The starting design was an antibody Fv set against a cupin domain-containing protein from Clonostachys, annotated as an (S)-ureidoglycine aminohydrolase. All structures and outcomes described here are model predictions, not experimental results.

Target: MPIEYKQGGFANQSAELPQVAPNVRAFMKDSLSSRSKVPLTAGYFRLEKDKKQSIVYEFDEVKCFIEGECTISDEVGTKVTVHAGDIVLFNNGTTATFQCESDSSALAFYCVQRSRM

Starting design: VH: DVQLQESGPSLVKPSQTLSLTCSVTGDSKTLGSLSWIRKFPGNRLEYMGYVLLFGTPKYNPSLKSRISITRDTSKNQYYLDLNSVTTEDTATYYCANISGQYWGQGTLVTVSA VL: DIVLTQSPATLSVTPGNSVSLSCRASQSVSDFLHWYQQKSHESPRLLIKFATTRLSGIPSRFSGSGSGTDFTLSINSVETEDFGMYFCQQTSTFPYTFGGGTKLEIK

Backbone model:
Amino acid sequence: MPIEYKQGGFANQSAELPQVAPNVRAFMKDSLSSRSKVPLTAGYFRLEKDKKQSIVYEFDEVKCFIEGECTISDEVGTKVTVHAGDIVLFNNGTTATFQCESDSSALAFYCVQRSRM
Amino acid sequence: DVQLQESGPSLVKPSQTLSLTCSVTGDSKTLGSLSWIRKFPGNRLEYMGYVLLFGTPKYNPSLKSRISITRDTSKNQYYLDLNSVTTEDTATYYCANISGQYWGQGTLVTVSA
Amino acid sequence: DIVLTQSPATLSVTPGNSVSLSCRASQSVSDFLHWYQQKSHESPRLLIKFATTRLSGIPSRFSGSGSGTDFTLSINSVETEDFGMYFCQQTSTFPYTFGGGTKLEIK
Repeated sequence: MPIEYKQGGFANQSAELPQVAPNVRAFMKDSLSSRSKVPLTAGYFRLEKDKKQSIVYEFDEVKCFIEGECTISDEVGTKVTVHAGDIVLFNNGTTATFQCESDSSALAFYCVQRSRM
Repeated sequence: DVQLQESGPSLVKPSQTLSLTCSVTGDSKTLGSLSWIRKFPGNRLEYMGYVLLFGTPKYNPSLKSRISITRDTSKNQYYLDLNSVTTEDTATYYCANISGQYWGQGTLVTVSA
Repeated sequence: DIVLTQSPATLSVTPGNSVSLSCRASQSVSDFLHWYQQKSHESPRLLIKFATTRLSGIPSRFSGSGSGTDFTLSINSVETEDFGMYFCQQTSTFPYTFGGGTKLEIK
């Protein structure tokens, strides 16, 4: 398959990401997905201040943070504060808890090993 | 932009199942998740439940045994089934995205013998 | 269930004057409180999300304030198109609930 291109990146999408659920201030949208049996899916994720969100990862996922700050902890007690440019790998089976402490939202690009939603 | 439209019968007899469809047009790939809300005579609104793209649907406990919310992503449609209706289920039924930014026009369903 | 109590039930106002609508929750909903307008024969229209955030396209005369249990929708210099029903909704705790509404009508 040749290259596939999505113009605009996070600049065109970060403000218009759909909310993941009514009781969380977290927003995400898949942008591109490969067509292989074990696809890669890329997209953008935004987390706003004031809400912890826990995610059980059923797939391997990488996030690269673009803007803001986010505290991430896992089920074994690891805790990191990530900033722009930082990369986090979420192994399949991880329970990760996110909380944005800044006055601005935290924004990340992600790539995950699953079909596009 | 996203457009939502409810469709289904306007009259249902007691004890039957009320079945409604929410059709999504426009940039439907960004919706993914949808809720059903109804408005009774007298301006009382009730949040019936919602379905997330990959999550388990959530139903108002007042409707738990009677309600089903499902989706067909190939048709960009969402469905509401409400079993064993009574005249108390007479209401205007809306579908809306979960943030509440996009709503259908609403459809009045009357439950009458 | 979290009960949202809106007051007053009816509010009569002369266009040009300002009003405040109250919504009180039976327990804290943090900032997960949203305001809708609904005119006759129309669907609800989201005005304010998360207590204070005005949606794009909503006139600046609408503003929201409060957190926890006490919330206010303010309309500065009411216009004739503003008459109708106003509902608050909480999405902190499922089942999500709506208030009973405030009817804004011409005096």

Heavy and light chain residues are prefixed H: and L: and numbered sequentially along each chain; unprefixed residues belong to the target.

The Fv sat over the loop from A21 to R25. H:Y50, H:I98, L:T91 and L:Y96 surrounded P22, with L:T91 also hydrogen bonding to its backbone. L:F32 lay along N23, V24 and R25. R25 also packed against L:F50 and formed a salt bridge with L:D31, which was close to the like-charged D50. Elsewhere, H:L53 and H:F54 rested on M117, and H:T30 on K29. This was the initial baseline, and each design was built on and compared with the baseline of its time.

H:S99->N/L:T91->D was predicted to destabilize the complex severely, and no reliable pose emerged. H:S99 had only grazed Q19, whereas L:T91 in CDR-L3 had held P22. Aspartate there would put a charge against a nonpolar ring and could not donate a hydrogen bond to a backbone carbonyl, making it the likelier cause.

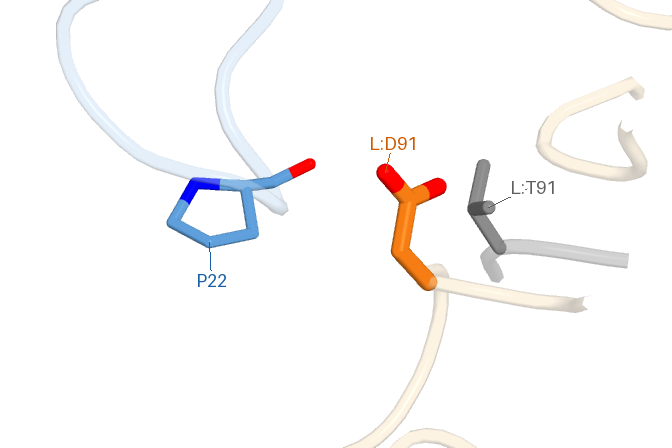
L:T91->D beside P22, with the old side chain in gray, the new one in orange and the target in blue. Only one of the repeated predictions is pictured each time, with dashes for its possible hydrogen bonds; a bond that most other predictions lack is treated as absent in the text.

H:D27->Y/H:L52->M/L:T91->M/L:S92->H was far less likely to bind, by the model, and could not be placed with confidence. H:D27, H:L52 and L:S92 had been marginal contacts. Methionine removed the L:T91 hydroxyl and added length beside P22, a plausible cost, although any of the substitutions could have contributed.

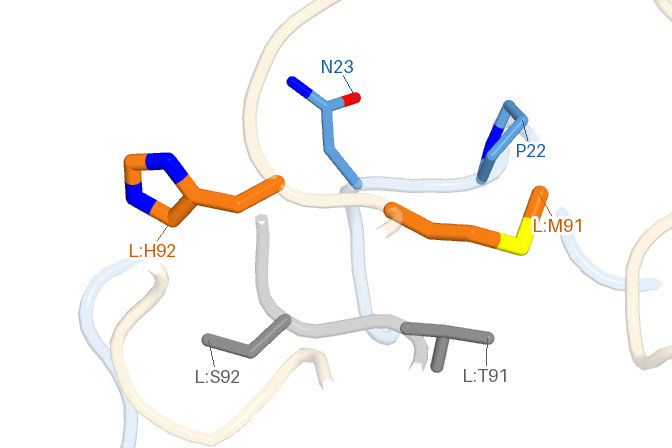
L:T91->M/L:S92->H with P22 and N23.

For H:T30->I/H:L53->Y/L:F50->Y/L:S92->V, the predicted effect was strongly negative. The original residues had met K29, M117, R25 and, lightly, N23. Every replacement was larger, so crowding was possible, but without a dependable pose the cause stayed unresolved.

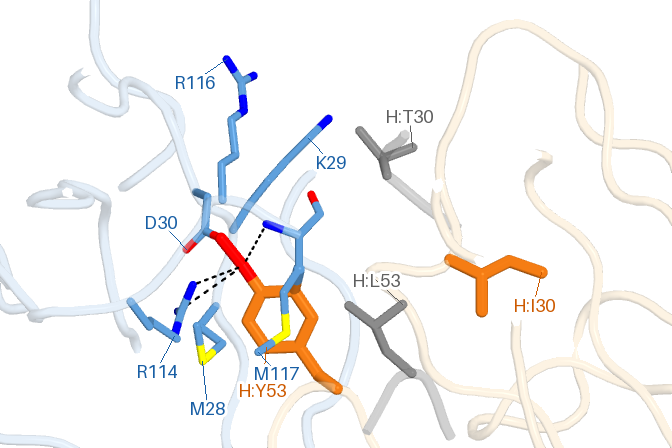
H:L53->Y/H:T30->I with M28, K29, R116 and M117.

H:I98->F/L:D31->L/L:F32->L/L:F50->Y was predicted to destabilize the complex greatly and gave no credible pose. It altered the residues holding R25, removing the acidic partner at L:31 and the flat ring at L:32, while adding bulk against A21 and P22. Their separate costs could not be told apart.

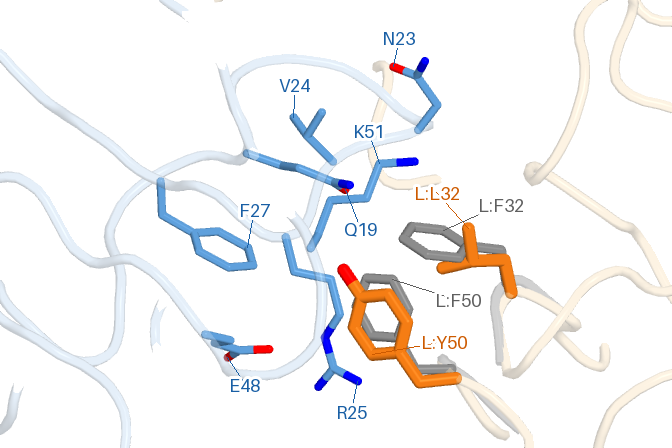
L:F50->Y/L:F32->L laid onto the baseline pose, near N23, V24, R25 and F27.

With H:L53->M, the Fv was more likely to bind, by the model. Leucine at this CDR-H2 position had packed on M117; methionine kept that contact and also reached M28 on a target strand. Its longer, unbranched side chain probably fitted better between the target's methionines. This design became the baseline.

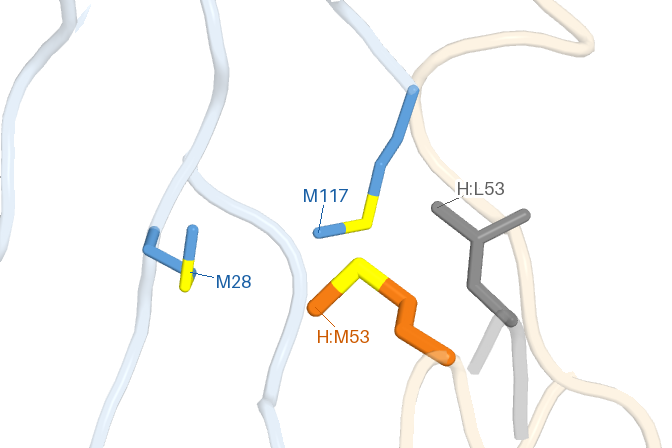
H:L53->M with M28 and M117.

The predicted effect of H:T30->R was negative. The CDR-H1 threonine had no steady contact in this baseline. Arginine gained packing on M117, but in the other chain L:F50 lost its contact with F27. That trade may have been unfavorable, and the substitution was not kept.

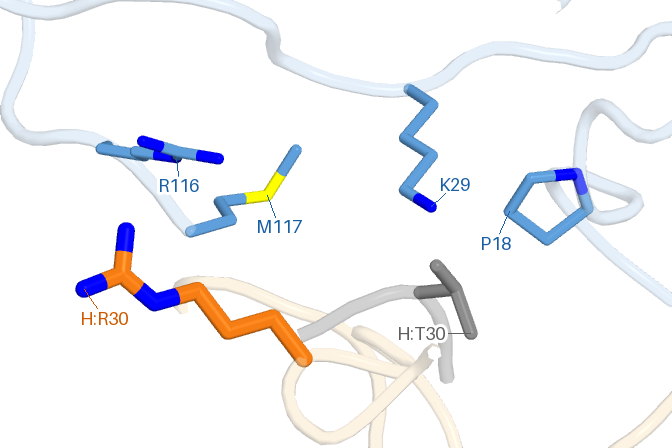
H:T30->R with P18, K29, R116 and M117.

L:D31->I/L:S92->N made binding much less likely, by the model, and left the pose uncertain. L:S92 had merely brushed N23 and K51, while L:D31 in CDR-L1 had paired with R25. Isoleucine could not replace that salt bridge, which suggested that the arginine needed its countercharge.

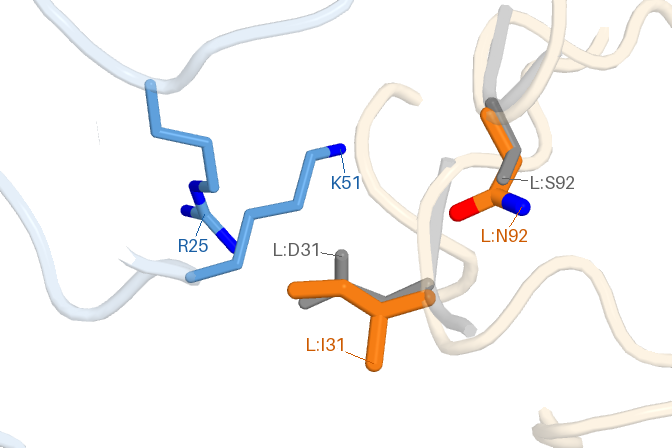
L:D31->I/L:S92->N laid onto the baseline pose, with R25 and K51.

H:K29->E/L:S92->N was predicted to stabilize the complex. H:K29 had made no steady contact, whereas glutamate formed a salt bridge with R116, a sensible charge reversal beside a basic patch. L:N92 turned a light touch on K51 into a hydrogen bond. Neither could be credited alone, but the result pointed to L:D31->I as the problem in the previous design. Both substitutions entered the baseline.

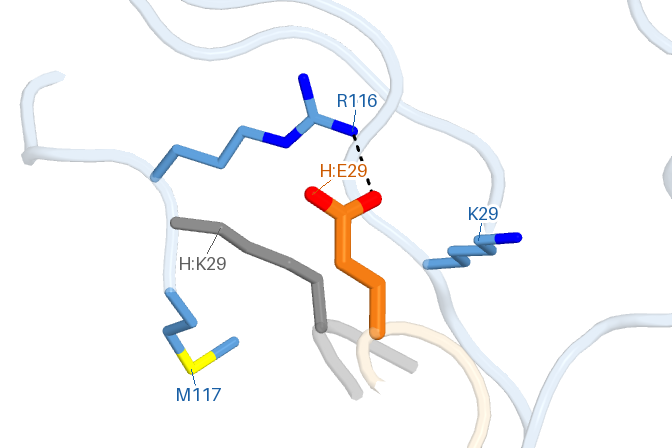
H:K29->E with the target's K29, R116 and M117.

L:F32->A had a large negative predicted effect, with no trustworthy pose. The CDR-L1 phenylalanine had covered N23, V24, R25, D50 and K51, bridging neighboring target loops. A methyl group could hardly fill that space, and here the loss could be assigned to a single side chain.

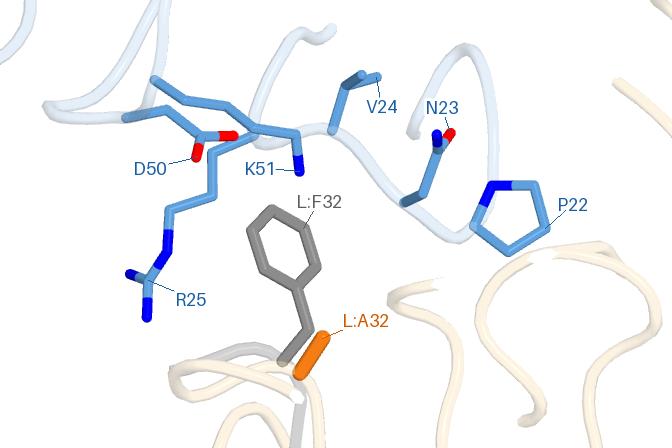
L:F32->A with N23, V24, R25, D50 and K51.

By the model, L:F50->L/L:Y96->F was far less likely to bind, and its placement was unreliable. L:F50 in CDR-L2 had packed on R25 and F27, and L:Y96 on P22. Leucine lacked the aromatic face that suits arginine and phenylalanine partners, while L:F96 lacked the tyrosine hydroxyl. Either change could have mattered.

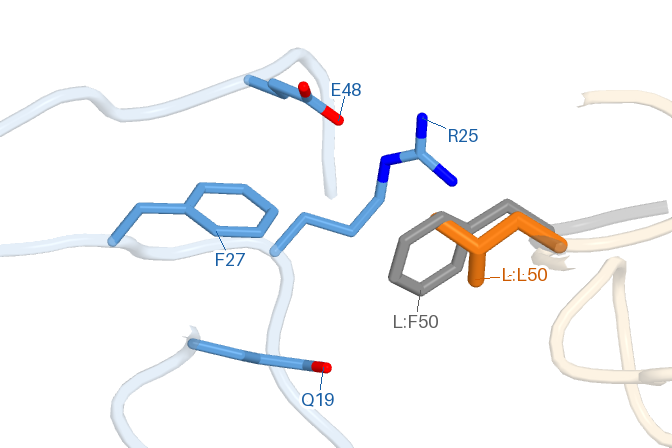
L:F50->L with Q19, R25, F27 and E48.

H:E29->K/H:T56->G/L:F32->A/L:N92->D was predicted to destabilize the complex sharply, again without a convincing pose. It removed the acid paired with R116, changed the hydrogen-bond partner of K51 and trimmed H:T56, which had no steady contact. L:F32->A had been very costly by itself, so little could be learned about the rest.

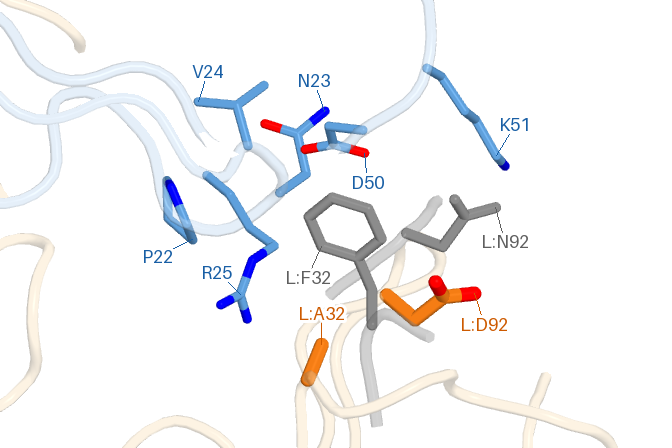
L:F32->A/L:N92->D with N23, R25, D50 and K51.

The predicted effect of H:T30->I/H:I98->F was also strongly negative, and the model settled on no pose. H:T30 had only skimmed E16, P18 and K29, but H:I98 in CDR-H3 had packed on Q19, A21 and P22. A rigid ring may have been too large for that space, though it was never tested alone.

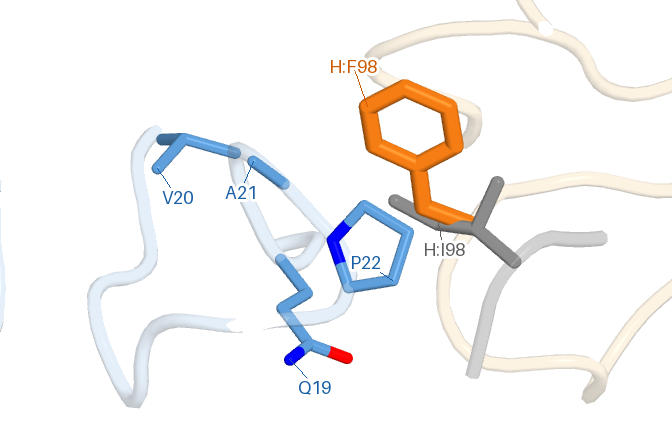
H:I98->F with Q19, V20, A21 and P22.

H:Y50->F/H:S99->R/L:F50->M/L:Y96->Q left the Fv much less likely to bind, by the model, with no firm placement. It changed the tyrosines flanking P22, removed the ring against R25 and F27, and put a long, charged side chain near Q19. Aromatic rings pack well on proline and arginine, so their loss was a reasonable suspect.

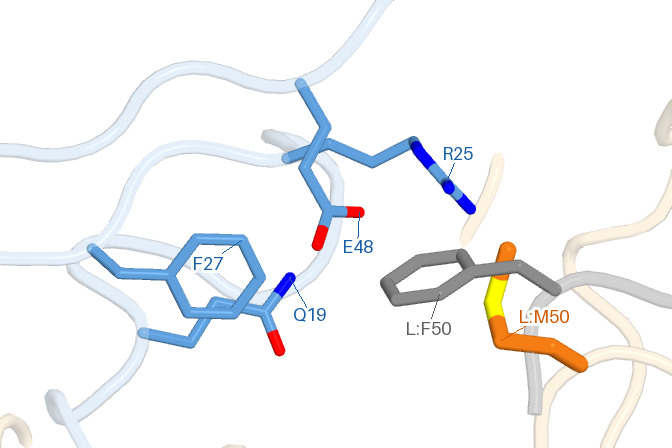
L:F50->M with Q19, R25, F27 and E48.

For H:T30->R/H:S33->G/H:P57->I/L:S30->G, the predicted effect was positive. The substituted sites did little directly: H:R30 grazed P18, H:G33 lost serine's faint contact with V20, and the others had no steady contact before or after. However, H:M53 gained packing on P18 and M28, and H:F54 on M28. The glycines and the loss of proline may have let the loops settle differently, though no single cause was isolated. All were carried into the baseline, including H:T30->R, which had been unfavorable alone in an earlier background.

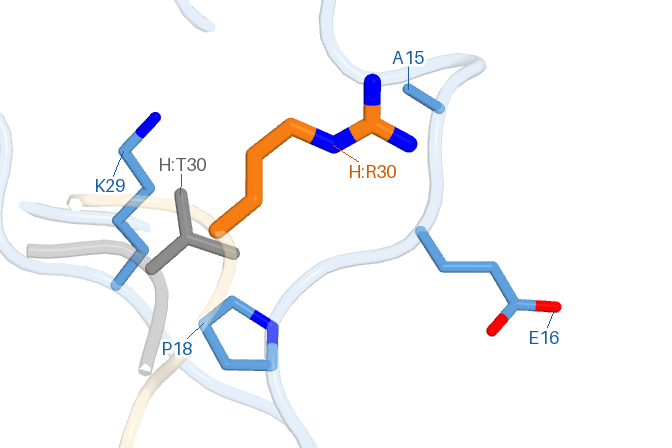
H:T30->R with A15, E16, P18 and K29.

On this baseline, L:F32->A was again predicted to destabilize the complex heavily. This time a pose was obtained, in which alanine made no steady contact and the packing on N23, V24, R25 and D50 was gone. A new hydrogen bond from L:T53 to R25 evidently did not compensate.

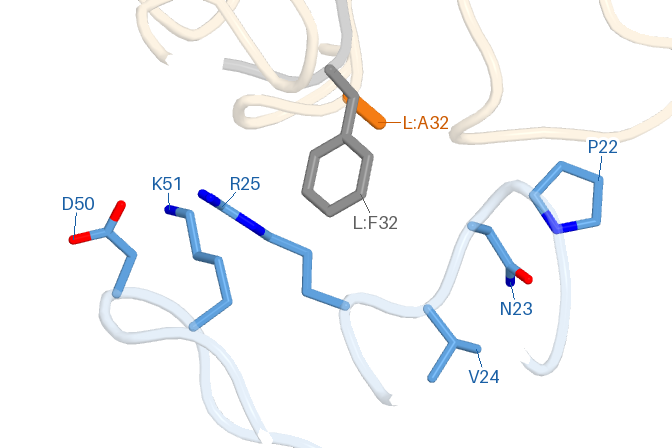
L:F32->A with N23, V24, R25 and D50.

H:M53->F/H:S99->Q/L:F50->Y/L:N92->Y was far less likely to bind, by the model. H:F53 kept V20 and M28 but lost P18 and M117. L:Y50 stayed on R25 and hydrogen bonded to Q19, yet lost F27, and L:Y92 gave up the hydrogen bond to K51. H:Q99 still packed on Q19, now joined by H:I98, while L:F32 slipped off V24. The gains around Q19 apparently could not offset the losses spread across the interface.

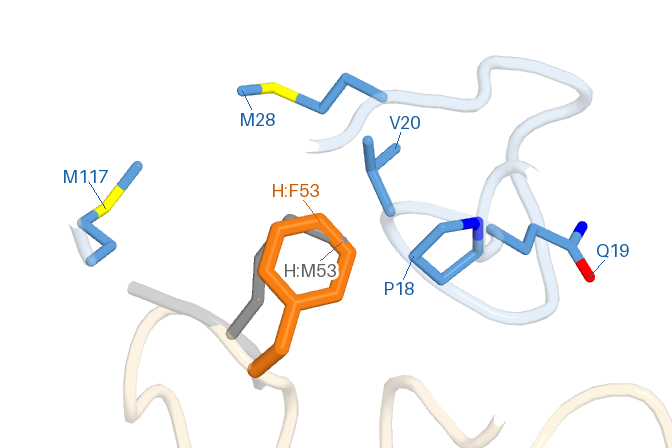
H:M53->F with P18, V20, M28 and M117.

L:F32->Y left the predicted stability essentially unchanged. Tyrosine preserved the packing on N23, V24, R25 and D50 and added hydrogen bonds to D50 and to the backbone of N23 and R25. These may only have repaid the cost of taking polar groups out of water. The ring appeared to be what mattered, and the baseline kept phenylalanine.

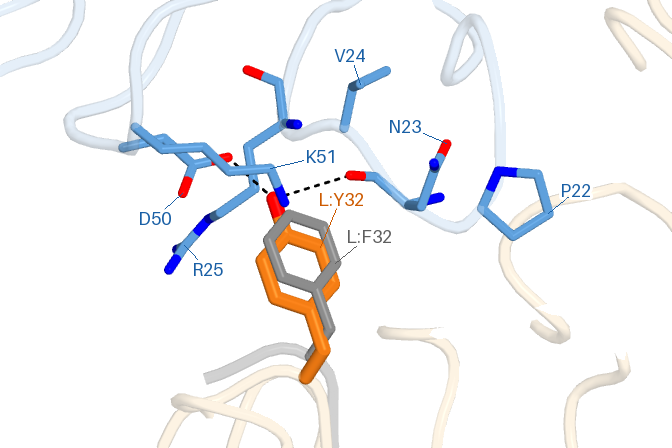
L:F32->Y with N23, V24, R25 and D50.

The best design overall therefore carried H:K29->E/H:T30->R/H:S33->G/H:L53->M/H:P57->I/L:S30->G/L:S92->N. It had a confidently modelled interface and was far more likely to bind than the starting design, by the model.

Final design: VH: DVQLQESGPSLVKPSQTLSLTCSVTGDSERLGGLSWIRKFPGNRLEYMGYVLMFGTIKYNPSLKSRISITRDTSKNQYYLDLNSVTTEDTATYYCANISGQYWGQGTLVTVSA VL: DIVLTQSPATLSVTPGNSVSLSCRASQSVGDFLHWYQQKSHESPRLLIKFATTRLSGIPSRFSGSGSGTDFTLSINSVETEDFGMYFCQQTNTFPYTFGGGTKLEIK

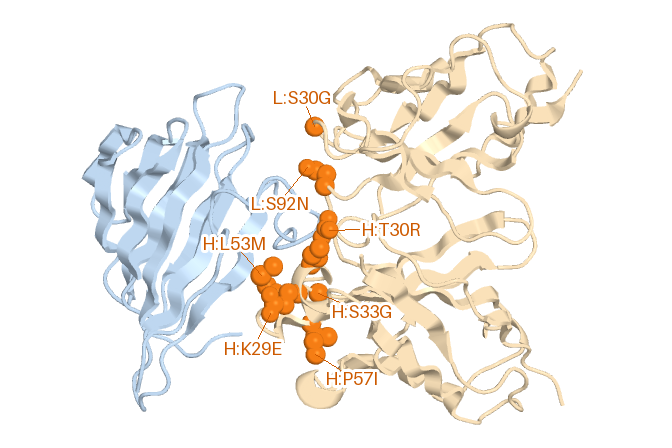
The final complex, with the target in pale blue, the binder in pale orange and side chains that differ from the start as orange spheres.

Overall, the predictions favored a close fit around the A21 to R25 loop. The clearest need was an aromatic ring at L:32, where phenylalanine and tyrosine performed alike. R25 was best served by keeping the acidic L:D31 and the aromatic L:F50, and P22 by keeping H:Y50, H:I98, L:Y96 and the small hydrogen-bond donor L:T91. Evidence for these other positions came only from combined substitutions.

Beyond that loop, the predictions favored a flexible, nonpolar methionine at H:53 against P18, V20, M28 and M117, with H:F54 alongside. As a pair, they also favored glutamate at H:29, which in the final design bridged the target's K6, K29 and R116, and asparagine at L:92 for K51. They argued against shrinking L:32 and, less directly, against removing the L:31 charge, replacing L:F50 or L:T91, or putting rings at H:53 or H:98. Extra hydrogen bonds brought no predicted gain when they merely supplemented the L:32 ring or came with lost packing.